Tuning a minibinder against a fructose PTS IIA component

The starting design is a helical minibinder of 91 residues, set against the IIA component of a fructose-subfamily PTS system from Halanaerobiales. Every structure and outcome here comes from prediction, not from measurement.

Target sequence: MNEIININLISLDLKAKNKEEVIKKMAKMIEENGNLTSSEEFVRSVLAREEQTSTGVGREISIPHGKSEGVKKAAVAFARLAQPVEWESFDDKKVKLVFLLAVPEKSESNQHLKILSTLSRNLLNEDFKRDLLQAENKEIINSIIQNIFA

Starting design: MKKMNPKNLVILLMIAAFIMINIAIDSSSDGSKESVEKYKEKYNFGKKKYKEMEKKKNPTVEEVKKAFKEIMKKWDVKNPEVKKEVEKLLQ

Modelled complex:
Amino acid sequence: MNEIININLISLDLKAKNKEEVIKKMAKMIEENGNLTSSEEFVRSVLAREEQTSTGVGREISIPHGKSEGVKKAAVAFARLAQPVEWESFDDKKVKLVFLLAVPEKSESNQHLKILSTLSRNLLNEDFKRDLLQAENKEIINSIIQNIFA
Amino acid sequence: MKKMNPKNLVILLMIAAFIMINIAIDSSSDGSKESVEKYKEKYNFGKKKYKEMEKKKNPTVEEVKKAFKEIMKKWDVKNPEVKKEVEKLLQ
Repeated sequence: MNEIININLISLDLKAKNKEEVIKKMAKMIEENGNLTSSEEFVRSVLAREEQTSTGVGREISIPHGKSEGVKKAAVAFARLAQPVEWESFDDKKVKLVFLLAVPEKSESNQHLKILSTLSRNLLNEDFKRDLLQAENKEIINSIIQNIFA
Repeated sequence: MKKMNPKNLVILLMIAAFIMINIAIDSSSDGSKESVEKYKEKYNFGKKKYKEMEKKKNPTVEEVKKAFKEIMKKWDVKNPEVKKEVEKLLQ
């Protein structure tokens, strides 16, 4: 339970042409980790949320997310993108760091709120962003991200 | 806000606006055309306030707080979980 993220949910230098491709590739990581009953349903929910307003928070970071019946167990996936991808972010900058959140439909109403808040607060920390951009391996990324959820 | 420089204050405004809009969408959206248009209006209002602060050469703490209060009022934030998370951010 307590590992909302693990090595299998981390991708370095993820190649994708656009945000839809990023989301689909990251959803596959979550599916392969065993957190989804329906990858297709989860992806649909994420894309539907994205159509309302962008999840690009700014500072090259996005937090796409979906609350879906296709999610069995909550997960956070992380990707550092090989090239910046357009996300229509709040500050109009392209995205390099993506946190994809999968939340079960019947979870407590505040679960993704806690995850979003935790991640967003760390965006003020320039060291947090720099360390994620410069990390040489998944183990370093995993340690950084697990530490903010501790 | 102990030692906030102007850039950090504007970034704080951006993050607070992001948290508020995502919570509002995630907690109450029924997916209707009217709901989507309502959230887009709120998003654009928050983005407008961010851009106004970003353009200021030397925004004050009071100006940033005022912009934040205007966003809170425009969005009619009454959800206690939203208030709790935003208050954590501002401490």

The binder's first helix lies between a target loop (Thr53 to Arg59) and a target helix (Leu113 to Leu124), and its Asp26 forms a salt bridge with target Arg49. The second helix covers target Phe90 and pairs lysines with target Asp92, while the fourth rests near target Arg121. Each mutant is compared with the parent, the best design so far.

1. Q: Does the I19F, N22T, K40R, Y43R mutant hold the target as well as before? A: Yes, and even better, the prediction says. In the first helix, Phe19 trades target Ser120 for Leu116 and Ser117, and Thr22 gives up a hydrogen bond to target Arg49. In the second, Arg40 hydrogen-bonds to the target backbone at Glu51 and Gln52, and Arg43 does so at Glu88 while keeping the tyrosine's packing. Arginine's reach plausibly helps, though no swap is isolated. This mutant becomes the parent.

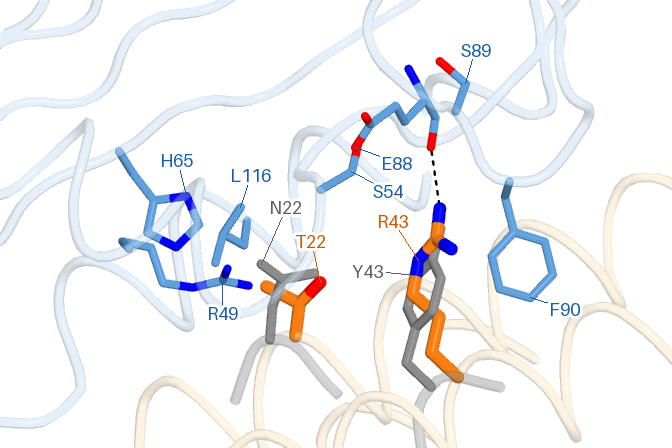
Y43R and N22T near target Arg49, Glu88, Phe90 and Leu116, with old side chains gray, new ones orange and target residues blue. Throughout, dashed lines are the polar contacts of just the one model drawn; the text follows the consensus of the predictions, so the two can differ.

2. Q: Do N8E and V77I weaken or strengthen the grip? A: Neither; the predicted grip is essentially unchanged. Binder position 8 only grazes target Leu124 with either side chain, and loop position 77 makes no lasting contact. The parent stays.

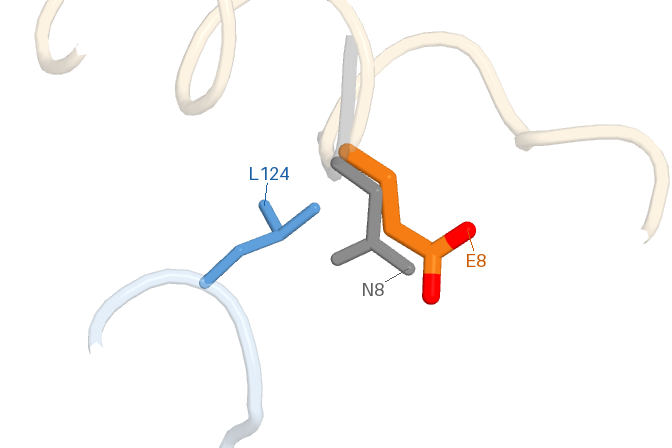
N8E beside target Leu124.

3. Q: Does L89F make this a better binder? A: No, it is predicted to be no different. In the fourth helix, leucine lies against target Ser120 and Arg121, whereas phenylalanine meets only Arg121. The larger ring finds no new partner, and the swap is set aside.

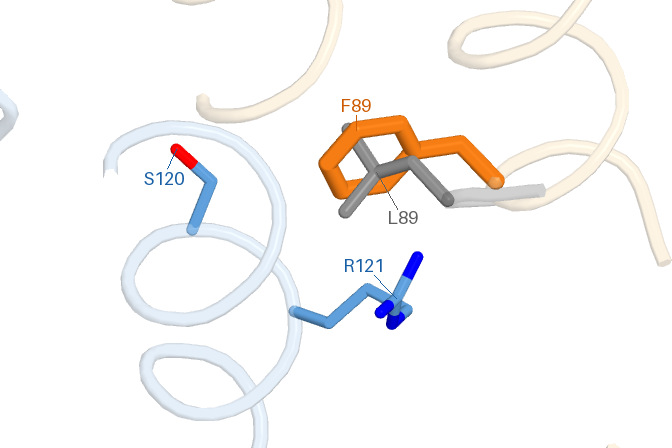
L89F beside target Ser120 and Arg121.

4. Q: Which binds more tightly, the E81D mutant or the parent? A: Neither; they look equivalent in the model. The shorter acid, in the fourth helix, loses a hydrogen bond to target Asn110 and just brushes Leu113. That bond seems to count for little, and the parent stays.

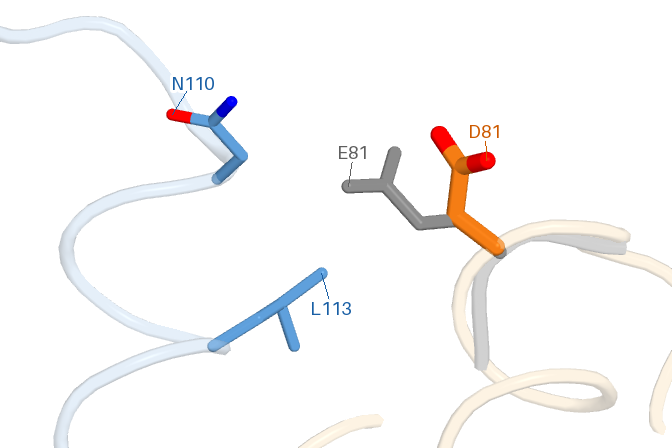
E81D near target Asn110 and Leu113.

5. Q: Do F18I, S27D, R40Q and E85G compromise binding? A: Yes, predicted binding suffers badly, and no reliable pose emerges. In the parent, Phe18 lies against target Thr55, Gly56 and Val57, Arg40 bonds to target backbone, and Glu85 bonds to target Ser117; Ser27 has no regular partner. Glycine can also destabilize a helix. The blame cannot be divided, and all four are dropped.

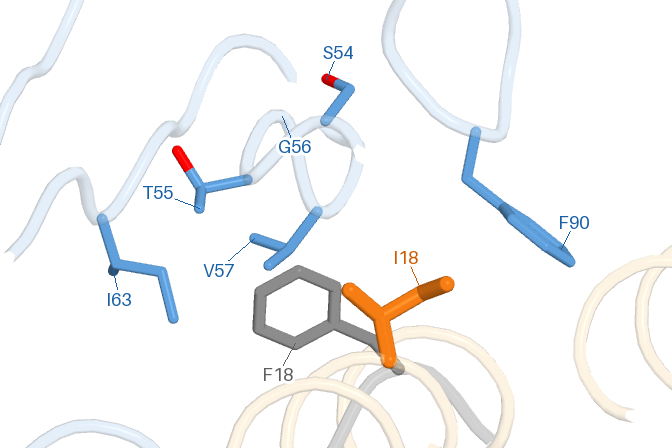
F18I by target Thr55, Gly56, Val57 and Ile63.

6. Q: Does the R40M, L89K mutant hold on as well as before? A: No, it is predicted to hold far less well, with no trustworthy placement. Methionine cannot make Arg40's hydrogen bonds to target Glu51 and Gln52, and lysine puts a positive charge where leucine rested on target Arg121. Either could be responsible, and neither is kept.

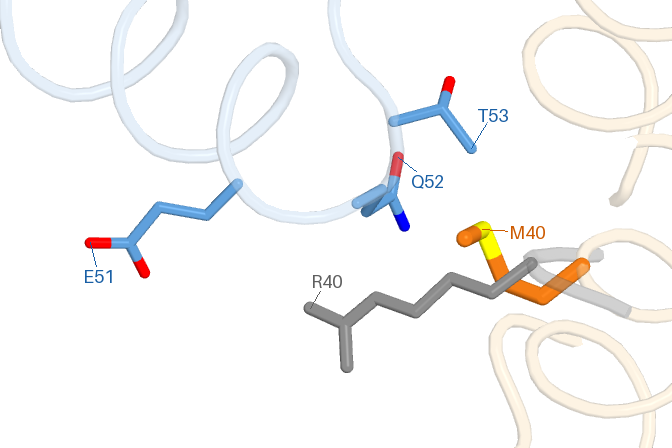
R40M near target Glu51, Gln52 and Thr53.

7. Q: Does I15F weaken or strengthen the grip? A: It weakens the predicted grip. The first-helix ring keeps isoleucine's contacts with target Ser120, Leu123 and Leu124 and adds Val57 and Arg59, but binder Ile11 loses target Leu124. Touching more need not mean fitting better: the ring may crowd this site. Ile15 stays.

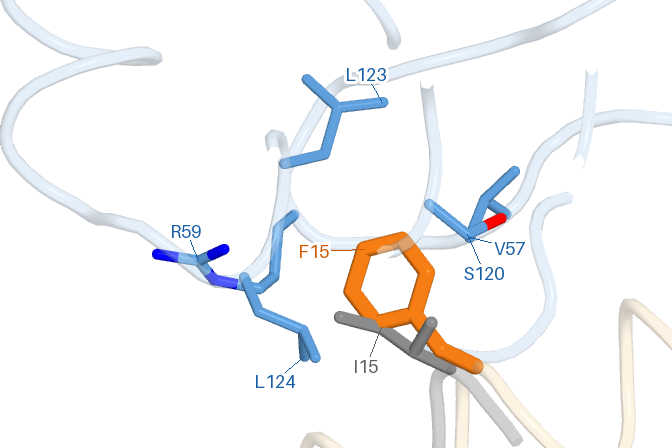
I15F among target Val57, Arg59, Ser120, Leu123 and Leu124.

8. Q: Do M14Q and L89F make a better binder? A: Yes, by prediction they do. In the first helix, Gln14 gives up methionine's packing on target Gly58 and Phe90, keeps Arg59, and hydrogen-bonds to Asp91. Phe89 now spans target Ser120, Arg121 and Leu124, and binder Ile21 gains target Phe90. Since L89F alone was neutral, the gain probably comes from glutamine or from the pairing. Both pass into the new parent.

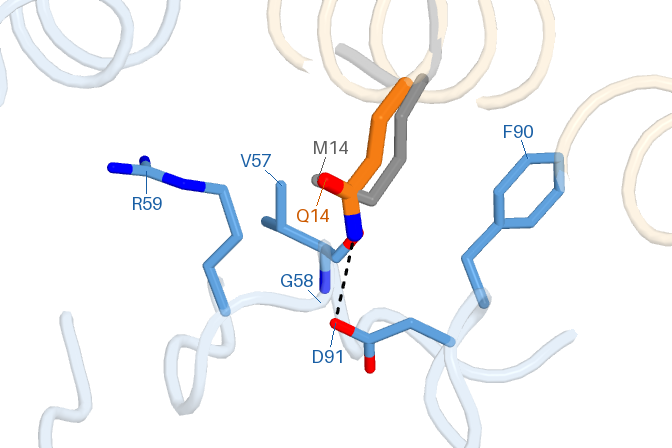
M14Q near target Arg59, Phe90 and Asp91.

9. Q: Which binds more tightly, the L12S, Y39W mutant or the parent? A: The parent does, according to the model. Small, polar Ser12 nearly loses leucine's contact with target Leu124. In the second helix, Trp39 leaves target Gln52, where tyrosine rested, and only skims Thr53. Either loss of packing could matter, and both swaps are discarded.

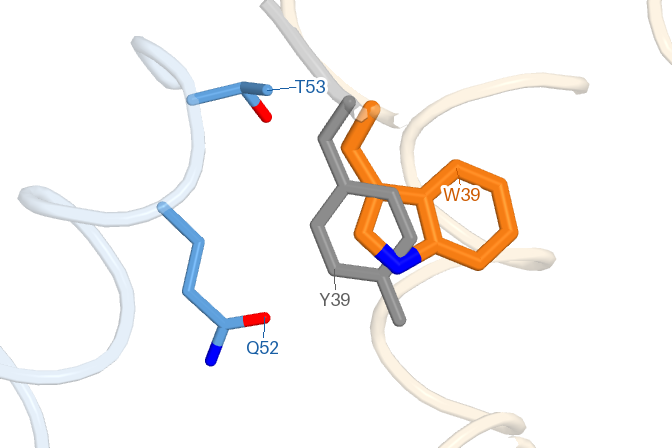
Y39W near target Gln52 and Thr53.

10. Q: Does I21N compromise binding? A: Yes, predicted binding falls. This first-helix position exchanges packing on target Phe90 for a hydrogen bond to Thr53. A polar group must shed water to make such a bond, which may not repay the lost hydrophobic contact. Ile21 stays.

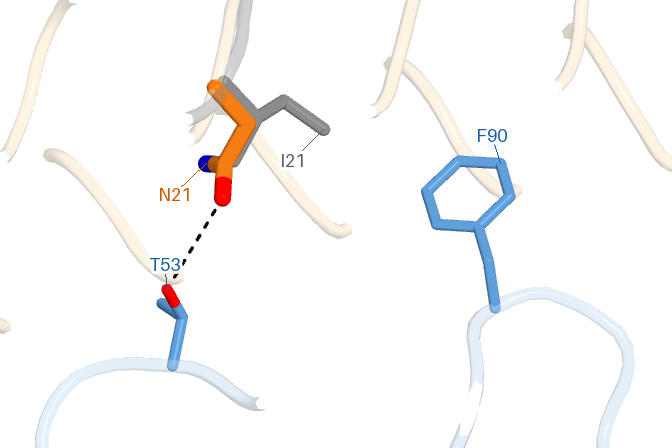
I21N near target Thr53 and Phe90.

11. Q: Does the S27F mutant hold on as well as before? A: Yes, and it is predicted to hold even better. Serine, late in the first helix, has no steady partner, while phenylalanine settles on target Ser109 and Leu113. Binder Glu85 also gains contact with that leucine. Covering more hydrophobic surface is the likely benefit, and this mutant becomes the parent.

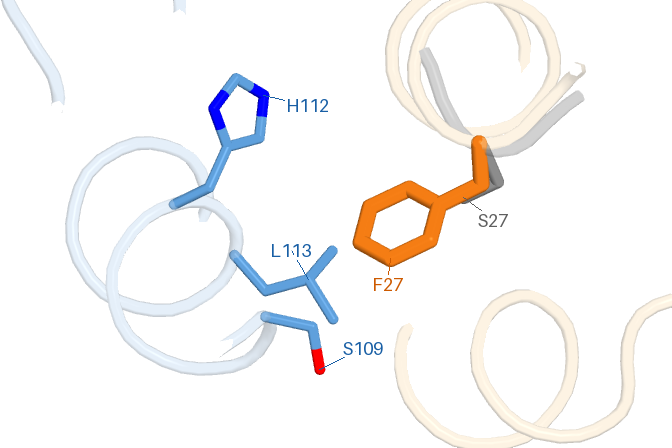
S27F beside target Ser109, His112 and Leu113.

12. Q: Do I11L, Q14E, E37K and Y39F weaken or strengthen the grip? A: They weaken it in the model. Glu14 replaces the hydrogen bond to target Asp91 with a close approach of negative charges, and Phe39 loses target Gln52. Leu11 adds target Leu124, and position 37 stays clear of the target. Repulsion is a reasonable suspect, though untested alone. The parent stays.

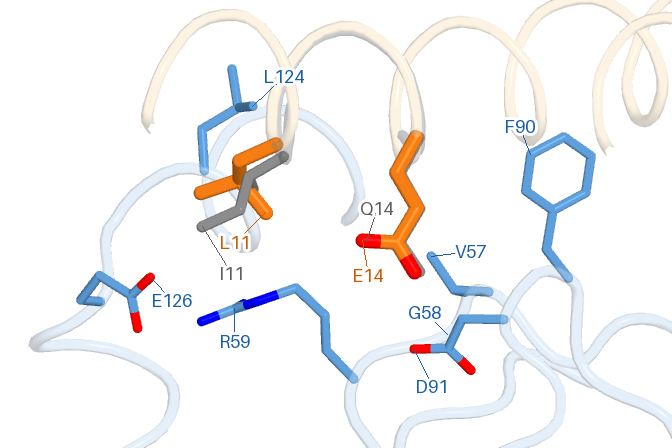
Q14E and I11L near target Arg59, Asp91 and Leu124.

13. Q: Do Q14M, T22V, Y50L and Q91M make a better binder? A: No, a far worse one by prediction, with no dependable pose. In the parent, Gln14 bonds to target Asp91, Thr22 touches target Leu116, and Tyr50 covers target Phe90 and Asp91; binder Gln91 has no lasting contact. Earlier parents tolerated Met14, so it seems unlikely to explain the collapse alone. None is kept.

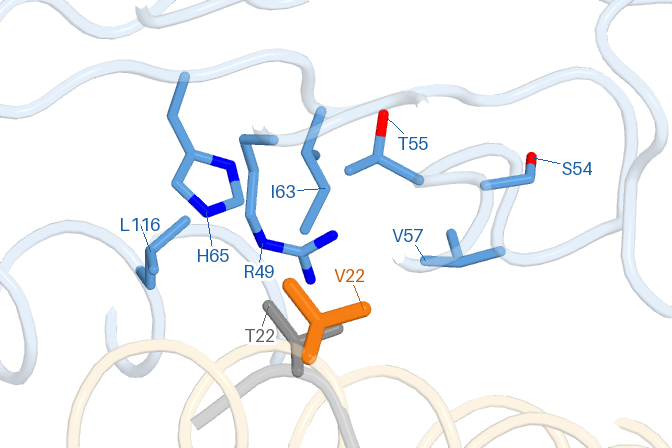
T22V near target Arg49, His65 and Leu116.

14. Q: Which binds more tightly, the I15V, V36I mutant or the parent? A: The parent is expected to. The shorter Val15 no longer reaches target Leu123, while position 36, in the second helix, meets target Gln52 either way. Binder Phe18 and Thr22 also lose target Ile63 and Leu116, respectively. Valine may underfill its site, though the swaps are not separated. Both are dropped.

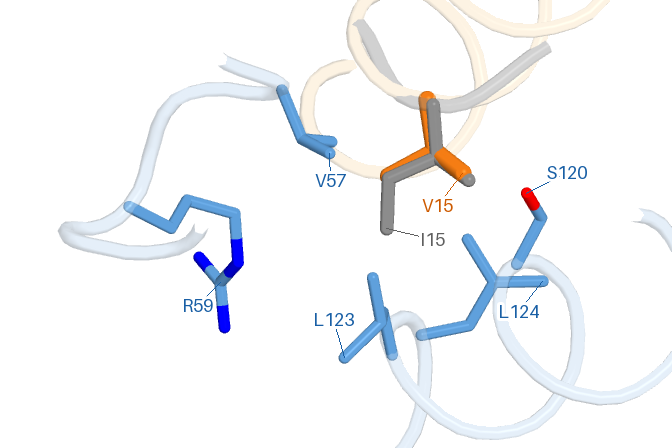
I15V near target Ser120, Leu123 and Leu124.

15. Q: Do F19L and R43Y compromise binding? A: Yes, the computed binding is weaker. Leu19 keeps target Leu116 but loses Ser117 and Ser120. Tyr43 still lies on target Thr53 and Phe90 but lacks arginine's bond to the Glu88 backbone. Either loss could explain the result, and the parent stays.

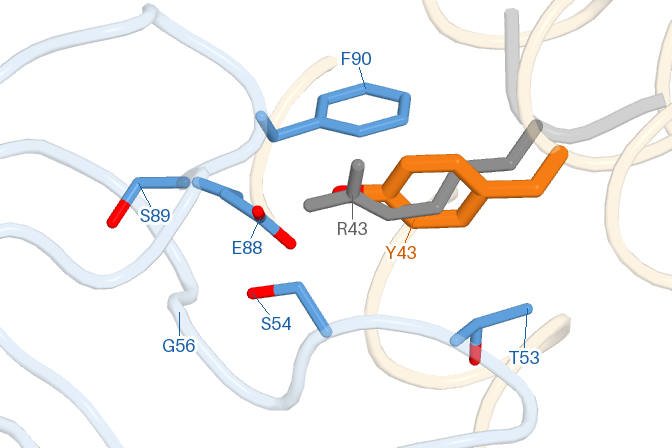
R43Y near target Thr53, Glu88 and Phe90.

The best design overall is mutant 11, carrying M14Q, I19F, N22T, S27F, K40R, Y43R and L89F. It is predicted to bind far better than the start, with a confidently modelled interface.

Final design: MKKMNPKNLVILLQIAAFFMITIAIDFSSDGSKESVEKYREKRNFGKKKYKEMEKKKNPTVEEVKKAFKEIMKKWDVKNPEVKKEVEKFLQ

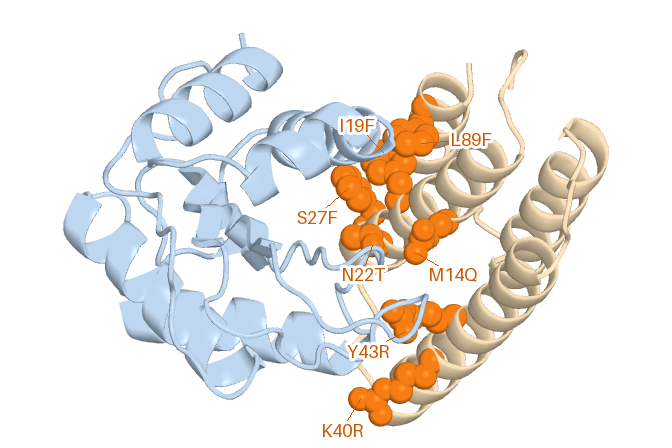
The whole final complex, with the target pale blue, the binder pale orange and side chains that differ from the start as orange spheres.

What does this target want? The predictions favor a first helix with well-fitted hydrophobic side chains. Single swaps give the clearest support: binder Phe27 on target Leu113, Ile21 on target Phe90, and Ile15 against target Leu123 and Leu124. Binder Phe18 on the target loop at Val57 and Phe19 on target Leu116 complete that surface, though neither is tested alone.

Around it, the favored design places polar partners: binder Gln14 for target Asp91, and Arg40 and Arg43 for the target backbone at Glu51 and Glu88. It also retains binder Asp26 against target Arg49, His65 and His112, and Lys47 and Lys51 against target Asp92, none of which is varied.

The predictions argue against an aromatic ring at binder position 15 and asparagine at 21. More tentatively, they disfavor shrinking position 15, putting an acid at 14 beside target Asp91 or a lysine at 89 beside target Arg121, and replacing Tyr39, Arg40 or Tyr50.